# Reading a minibinder's interface with AhpD

The target is the alkyl hydroperoxide reductase AhpD from Bacteroidota. Its site combines helices with a loop, offering methionines alongside charged and polar side chains. The binder is a helical protein of 77 residues. Nothing here is measured: every structure and every effect on binding comes from a model.

Target sequence: MTTLSAPNQLLEDASSRYLRDMRVNLNSIFELENINKKEAALLGVAIAANGRNERTLSYFTEAAREHGATTEEIGDAVACASLLSANNVLYRFRHFTEKDTYEQLPARIKMNIMMNPVLGKEFFELVSLAVSAVNGCERCVKAHEASLLQLGTREERIFESIRVAAIVESVNKVF

Starting binder: SEDEERKREIIREGRRVIELIEAALLRKLAEDPDYDEEDAVERYFRYKMDFNIAAQNVPNVTEEMLEKLRALYRRVQ

Structure prediction before any mutation:
Amino acid sequence: MTTLSAPNQLLEDASSRYLRDMRVNLNSIFELENINKKEAALLGVAIAANGRNERTLSYFTEAAREHGATTEEIGDAVACASLLSANNVLYRFRHFTEKDTYEQLPARIKMNIMMNPVLGKEFFELVSLAVSAVNGCERCVKAHEASLLQLGTREERIFESIRVAAIVESVNKVF
Amino acid sequence: SEDEERKREIIREGRRVIELIEAALLRKLAEDPDYDEEDAVERYFRYKMDFNIAAQNVPNVTEEMLEKLRALYRRVQ
Repeated sequence: MTTLSAPNQLLEDASSRYLRDMRVNLNSIFELENINKKEAALLGVAIAANGRNERTLSYFTEAAREHGATTEEIGDAVACASLLSANNVLYRFRHFTEKDTYEQLPARIKMNIMMNPVLGKEFFELVSLAVSAVNGCERCVKAHEASLLQLGTREERIFESIRVAAIVESVNKVF
Repeated sequence: SEDEERKREIIREGRRVIELIEAALLRKLAEDPDYDEEDAVERYFRYKMDFNIAAQNVPNVTEEMLEKLRALYRRVQ
């Protein structure tokens, strides 16, 4: 990993095993059967943006461009992470409190990008699922998974997107 | 059963209504990109979320799960 910073005490002790596993995992997301390289990179963009990790975001933005993503598609992945982070807060709060008052009050959060996203309906939903999983919104995850299945998305494709999210999040933690 | 048949009917009809709402919202947004009467877009996604979750229900443990655990144990002991 050429983008890792100068020696870090946390990483030095585990350098051969931890860094090897992380490198293997990071490379593996570009060799998936049900998620192509462009999609893996765009998922990486979204999860990196969600984690606010500039180095990881730069890495996956470059990878996305290399595999043919447009500036608009990259922007849409970042926007998806931003909007879903808001939704994840709102829907977790409503679920945790179970109060009719909060169900009745208007959200007043613009969500129009979800109606006709640049990434396309199915892939935007897949990115939304991945961000929601990282942010721990159980109801959001259940809803997005159900929606994907209704669109005809294969379970293998859903699971591979979650594998990408898990791996990128692990990289977010150490870059 | 009669209850199961009604549930399948509700699911079919609900999915149809969800599609109709989506089409209407897309039309509204094409005419006015800032359309947001009565929190409509968020209500659509929230009601769709609640409906899709309610349409799924599959809890069970199986003999296969137990055998997978037993096979793993045999392999690692």

Below, residues numbered 90 or higher are the target's, and lower numbers are the binder's. Each trial mutates the baseline, the best design so far, which is replaced only when a variant beats it.

## Trial 1: E to L at position 22, L to F at 26, E to N at 42

Do these mutations tend to improve or spoil binding?

Prediction: They tend to spoil it. In the baseline, E22 pairs with the target's K121, L26 rests against M115, and E42 bonds to Y91 and R94. Removing both acids forfeits their salt bridges, but the variant has no reliable pose to show which change matters.

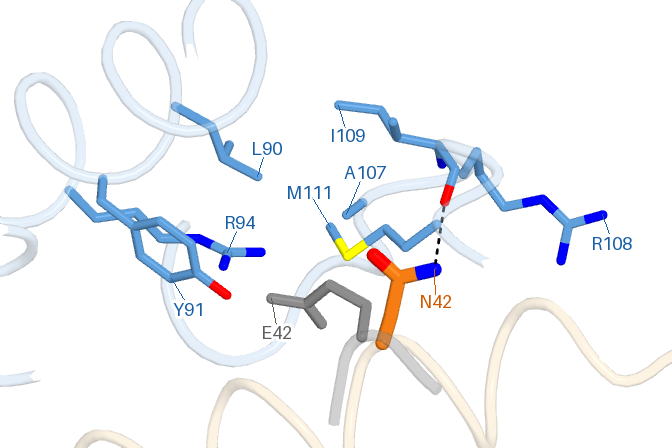
E to N at position 42 near Y91 and R94, with the old side chain gray, the new orange and target residues blue. Dashes in these pictures mark polar contacts in a single prediction; the text follows the consensus of the predictions, so the two can differ.

## Trial 2: E to D at position 22

Is this variant worse at binding than the baseline?

Prediction: No, they are comparable. The shorter acid on helix 1 only grazes the target's K121 and M115, so the original salt bridge seems dispensable.

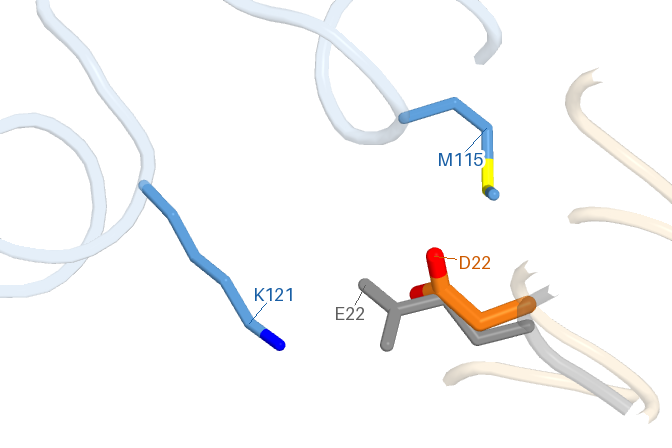
E to D at position 22, with M115 and K121.

## Trial 3: E to N at position 42, R to A at 43, M to S at 49

Is this variant a poorer binder?

Prediction: No, an equivalent one. On helix 2, N42 gives up the bonds to Y91 and R94 but still touches M111. S49 keeps A143 and loses Y91, while R43 had little contact to lose. New packing, including N52 against A146, may compensate.

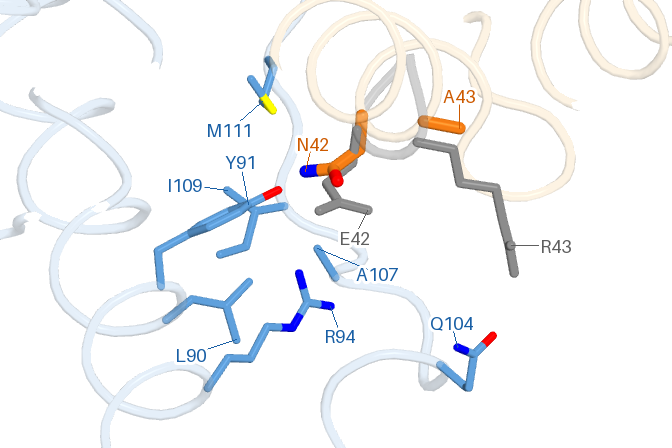
E to N at position 42 and R to A at 43, with Y91, R94, Q104 and M111.

## Trial 4: E to K at position 22, L to K at 26, I to Y at 53

Should we expect binding to be kept, gained or lost?

Prediction: Likely lost. Lysines replace an acid facing K121 and a leucine against M115, while tyrosine adds bulk where I53 meets R139, K142 and A143. Repulsion or crowding is plausible, but no dependable pose emerges.

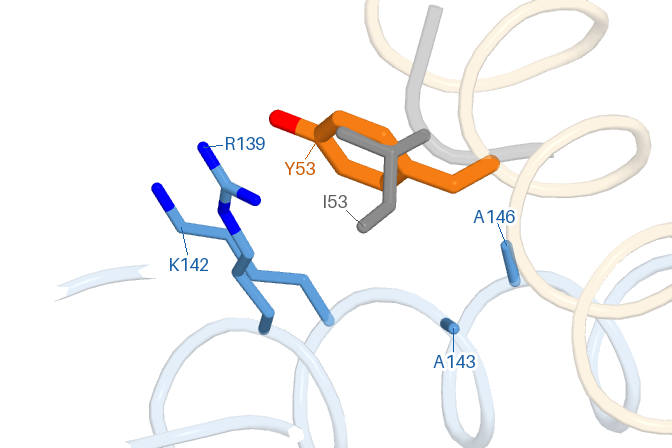
I to Y at position 53, with R139, K142 and A143.

## Trial 5: E to D at position 19, R to Q at 46

Does this variant retain, exceed or fall short of the baseline's binding?

Prediction: It retains it. Neutral Q46 stays against Y91 and trades a salt bridge with E103 for hydrogen bonds. The like-charge encounter with R94 passes to the binder's R43, perhaps cancelling any benefit. Position 19 makes no lasting contact.

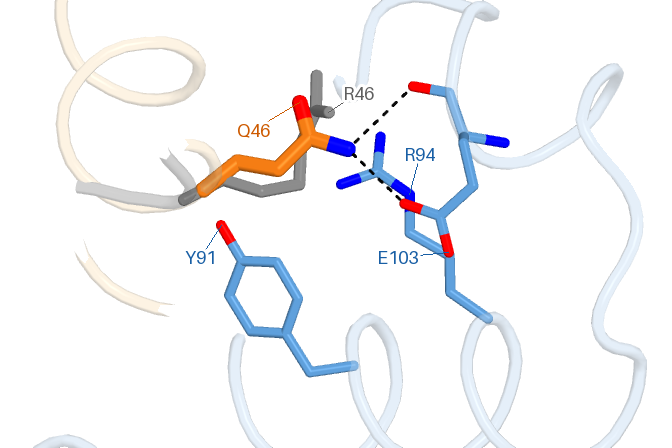
R to Q at position 46, with Y91, R94 and E103.

## Trial 6: L to Y at position 26, E to D at 42

How does this variant fare against the target?

Prediction: It fares worse, and its placement is uncertain. Tyrosine is larger and more polar than the leucine against M115, and aspartate has less reach toward R94. Every variant replacing L26 has now lost ground, though always alongside other mutations.

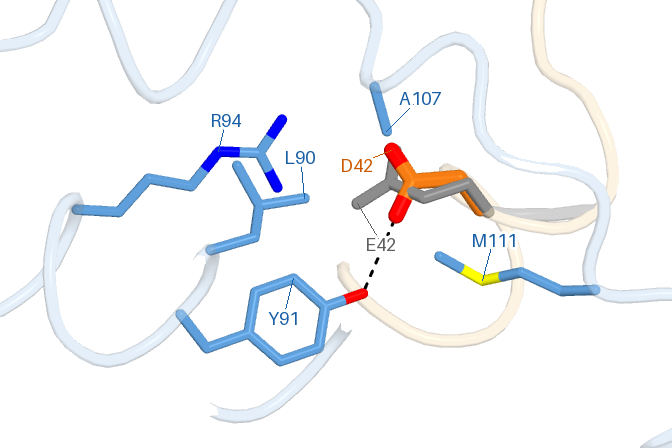
E to D at position 42, with Y91, R94 and M111.

## Trial 7: E to D at position 42, Y to N at 44

Does this pair tend to help or hurt binding?

Prediction: Seemingly neither. D42 loses the R94 salt bridge but keeps its hydrogen bond to Y91, and N44 scarcely reaches M115, which Y44 lay against. Since D42 is tolerated here, position 26 becomes the likelier cause in trial 6.

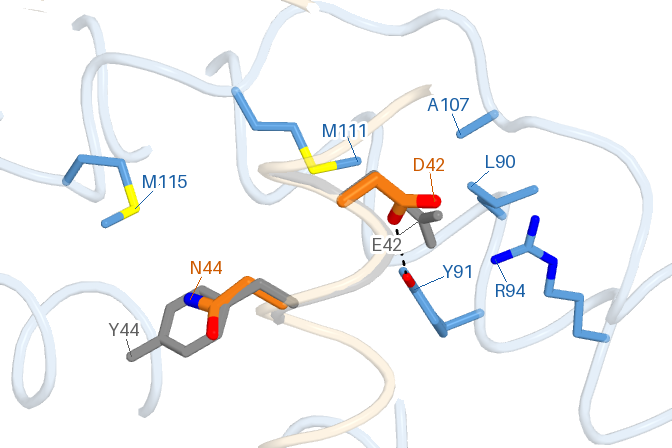
E to D at position 42 and Y to N at 44, with Y91, R94 and M115.

## Trial 8: M to Y at position 49, R to Q at 70

Is this variant worse at binding?

Prediction: No, it is better, and becomes the baseline. M49 touches Y91 and A143, whereas Y49 lies against E125, A143, H144 and S147 and hydrogen-bonds to E125. A ring with a polar tip suits this mixed surface, apparently outweighing a lost salt bridge between D50 and R139. Position 70, on helix 3, has no stable contact, so tyrosine is the probable, though not isolated, cause.

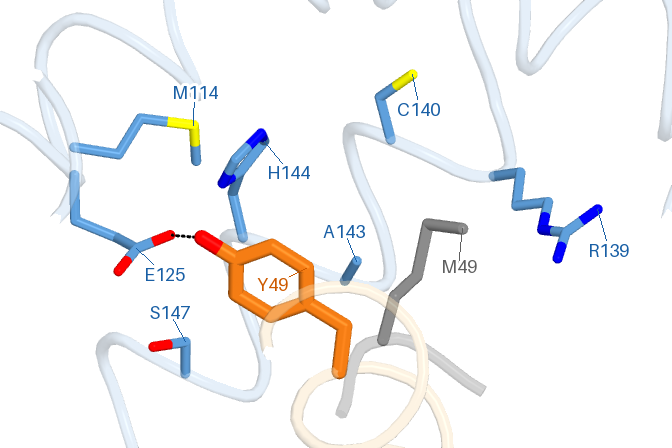
M to Y at position 49, with E125, A143, H144 and S147.

## Trial 9: L to S at position 29

Is this a poorer binder than the baseline?

Prediction: Yes, far poorer, with no trustworthy pose. L29, on helix 1, nestles against the target's N112 and M115. Small, polar serine presumably cannot replace that hydrophobic cover.

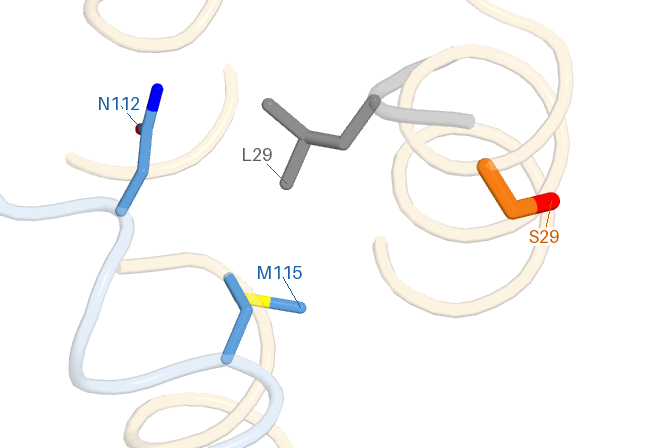
L to S at position 29 near N112 and M115, overlaid on the earlier design's pose.

## Trial 10: P to V at position 33, D to S at 50

Is binding expected to hold, rise or fall?

Prediction: Likely to fall sharply, leaving the pose unresolved. The backbone of loop residue P33 hydrogen-bonds to N112, while D50 now only brushes R139. Proline's rigidity may hold the loop in shape, but the mutations are not separated.

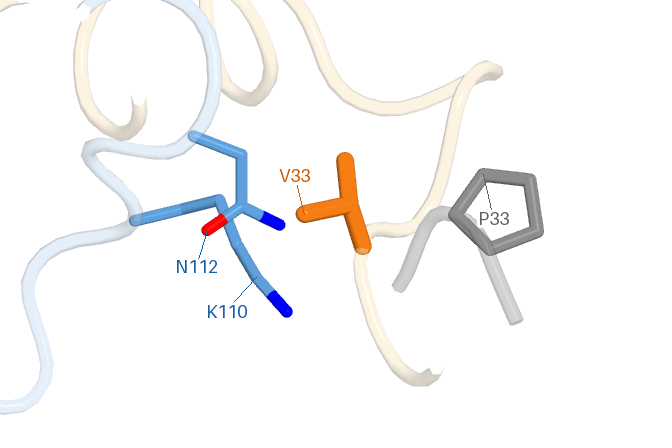
P to V at position 33 near K110 and N112, overlaid on the earlier design's pose.

## Trial 11: R to Y at position 15, E to D at 42, F to L at 45

Does this variant match, exceed or fall short of the baseline?

Prediction: It falls far short. Y15 touches Q150 without arginine's hydrogen bond, and D42 loses R94 and A107. L45 keeps M114 but exchanges M115 for M111. Phenylalanine's broad face may suit these methionines better, although the blame could be shared.

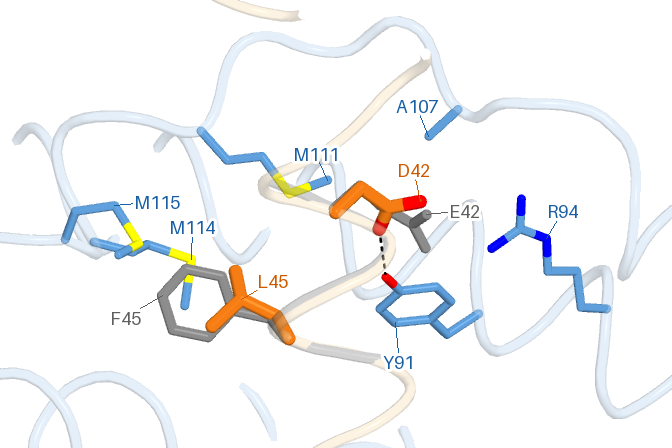
E to D at position 42 and F to L at 45, with R94, M111, M114 and M115.

## Trial 12: R to M at position 46, Y to M at 49

How does this pair compare with the baseline?

Prediction: It fares worse. M46 keeps Y91, while R43 again takes up the position near R94. M49 loses E125, H144 and S147, settling against Y91, R139 and A143, which supports a role for tyrosine.

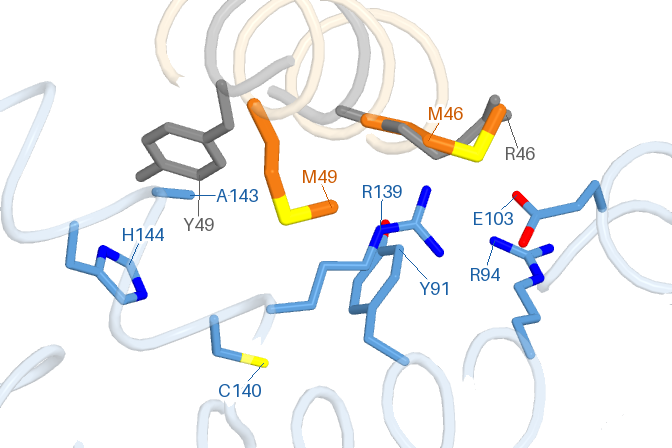
R to M at position 46 and Y to M at 49, with Y91, R139 and A143.

## Trial 13: D to N at position 39, Y to M at 49, I to V at 53

Do these mutations tend to strengthen or weaken binding?

Prediction: They tend to weaken it. In the binder's loop, N39 loses aspartate's hydrogen bonds to the backbone of A107 and R108. M49 cannot bond to E125 as tyrosine does, and V53 keeps A143 but loses K142. Any could contribute.

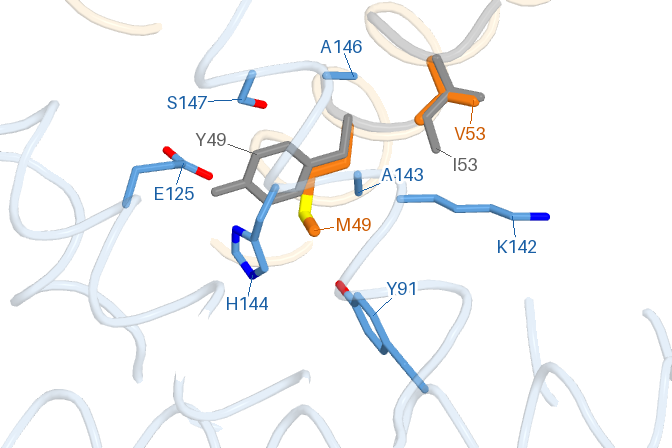
Y to M at position 49 and I to V at 53, with E125, K142 and A143.

## Trial 14: F to V at position 45, Q to N at 56

Does this variant bind worse?

Prediction: Yes, worse. V45 touches M114 but no longer M115. N56 loses glutamine's hydrogen bond to E145 and its packing against A146. Both shorter side chains on helix 2 appear to lack reach.

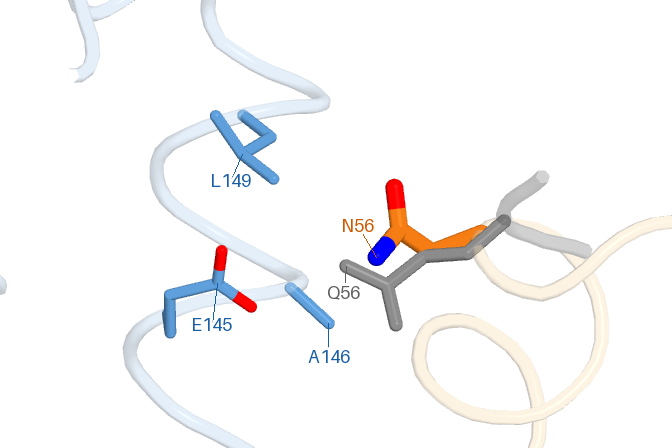
Q to N at position 56, with E145, A146 and L149.

## Trial 15: R to L at position 15

Is this variant a weaker binder?

Prediction: No, an equivalent one. Leucine rests against the target's Q150 without arginine's hydrogen bond, so losing that bond is unlikely to explain trial 11.

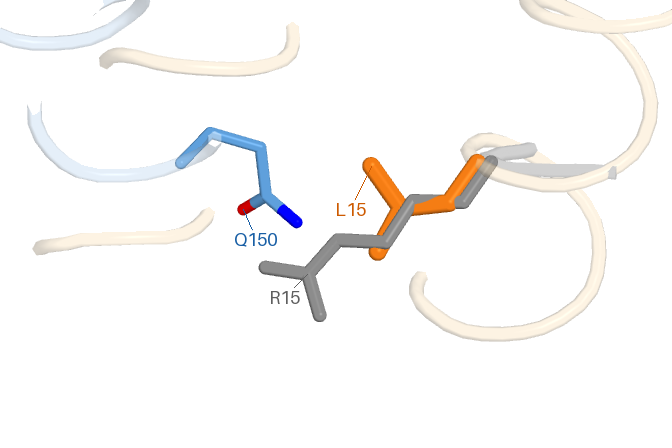
R to L at position 15, with Q150.

## Trial 16: L to K at position 20

Is this variant expected to keep, gain or lose binding?

Prediction: Likely to gain, and it becomes the baseline. Neither side chain steadily touches the target, and a backbone hydrogen bond between Y35 and N112 disappears. The contacts do not explain the gain.

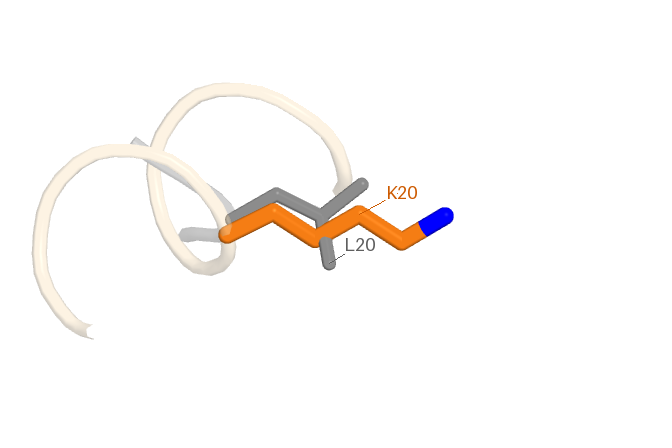
L to K at position 20, with no target residue close enough to draw.

## Trial 17: R to L at position 75

Does this variant retain, exceed or fall short of the baseline's binding?

Prediction: It falls far short. Position 75, on helix 3, is away from the interface, and salt bridges even appear from D36 to K110 and D50 to R139. The contacts leave this loss unexplained.

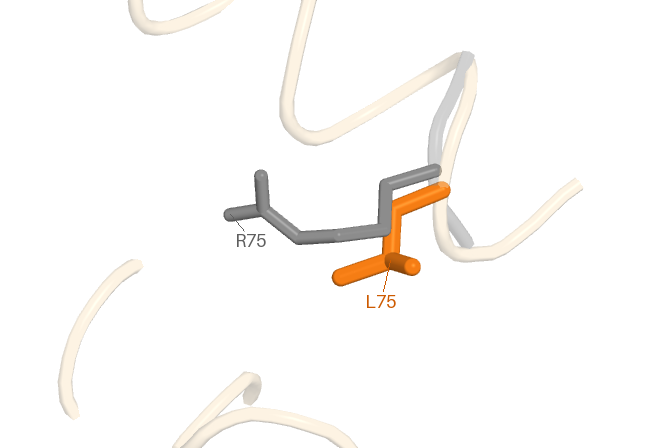
R to L at position 75, with no target residue close enough to draw.

## Trial 18: G to I at position 14, R to Q at 15, I to V at 53

How does this variant fare against the baseline?

Prediction: It fares better and is carried forward. I14 makes no lasting target contact, Q15 only skims Q150, and V53 keeps A143 while losing K142. These contacts offer no explanation. Replacing flexible glycine may steady helix 1, but no trial isolates that.

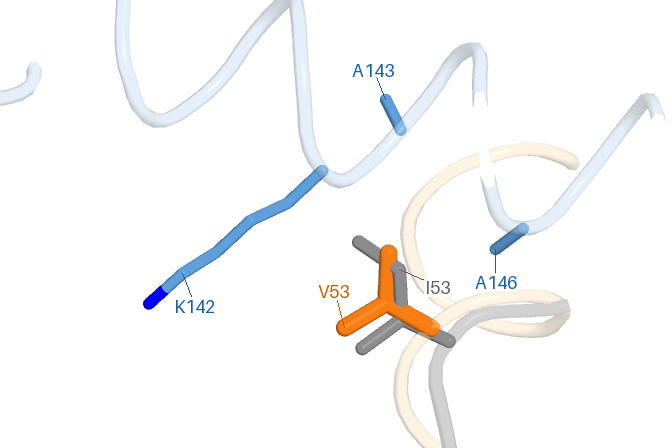
I to V at position 53, with K142, A143 and A146.

## The final design

The best design combines the mutations of trials 8, 16 and 18. It has a confidently modelled interface and is predicted to bind far better than the start.

Final binder: SEDEERKREIIREIQRVIEKIEAALLRKLAEDPDYDEEDAVERYFRYKYDFNVAAQNVPNVTEEMLEKLQALYRRVQ

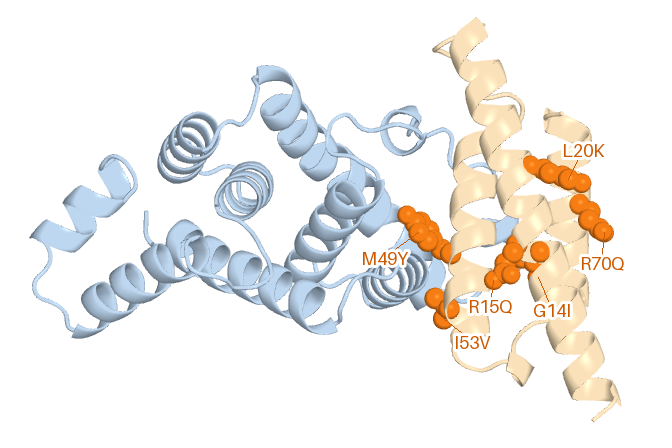
The final complex, target pale blue and binder pale orange, with side chains that differ from the start as orange spheres.

## What this target wants

The predictions favor hydrophobic cover around the target's M111, M114 and M115, supplied by binder residues L25, L26, L29, V41 and F45. The evidence is clearest for L29. They also favor tyrosine at 49, packing near H144 and bonding to E125, and, more tentatively, P33 and D39 to engage the target's loop and Q56 to reach E145.

Individual salt bridges seem less important, and positions 15, 22, 42 and 46 tolerate some substitutions. The predictions argue against serine at 29 and, less directly, against aromatic or charged residues at 26 and smaller ones at 45. Away from the interface, they favor lysine at 20 and arginine at 75 over leucine, so even positions that miss the target deserve attention.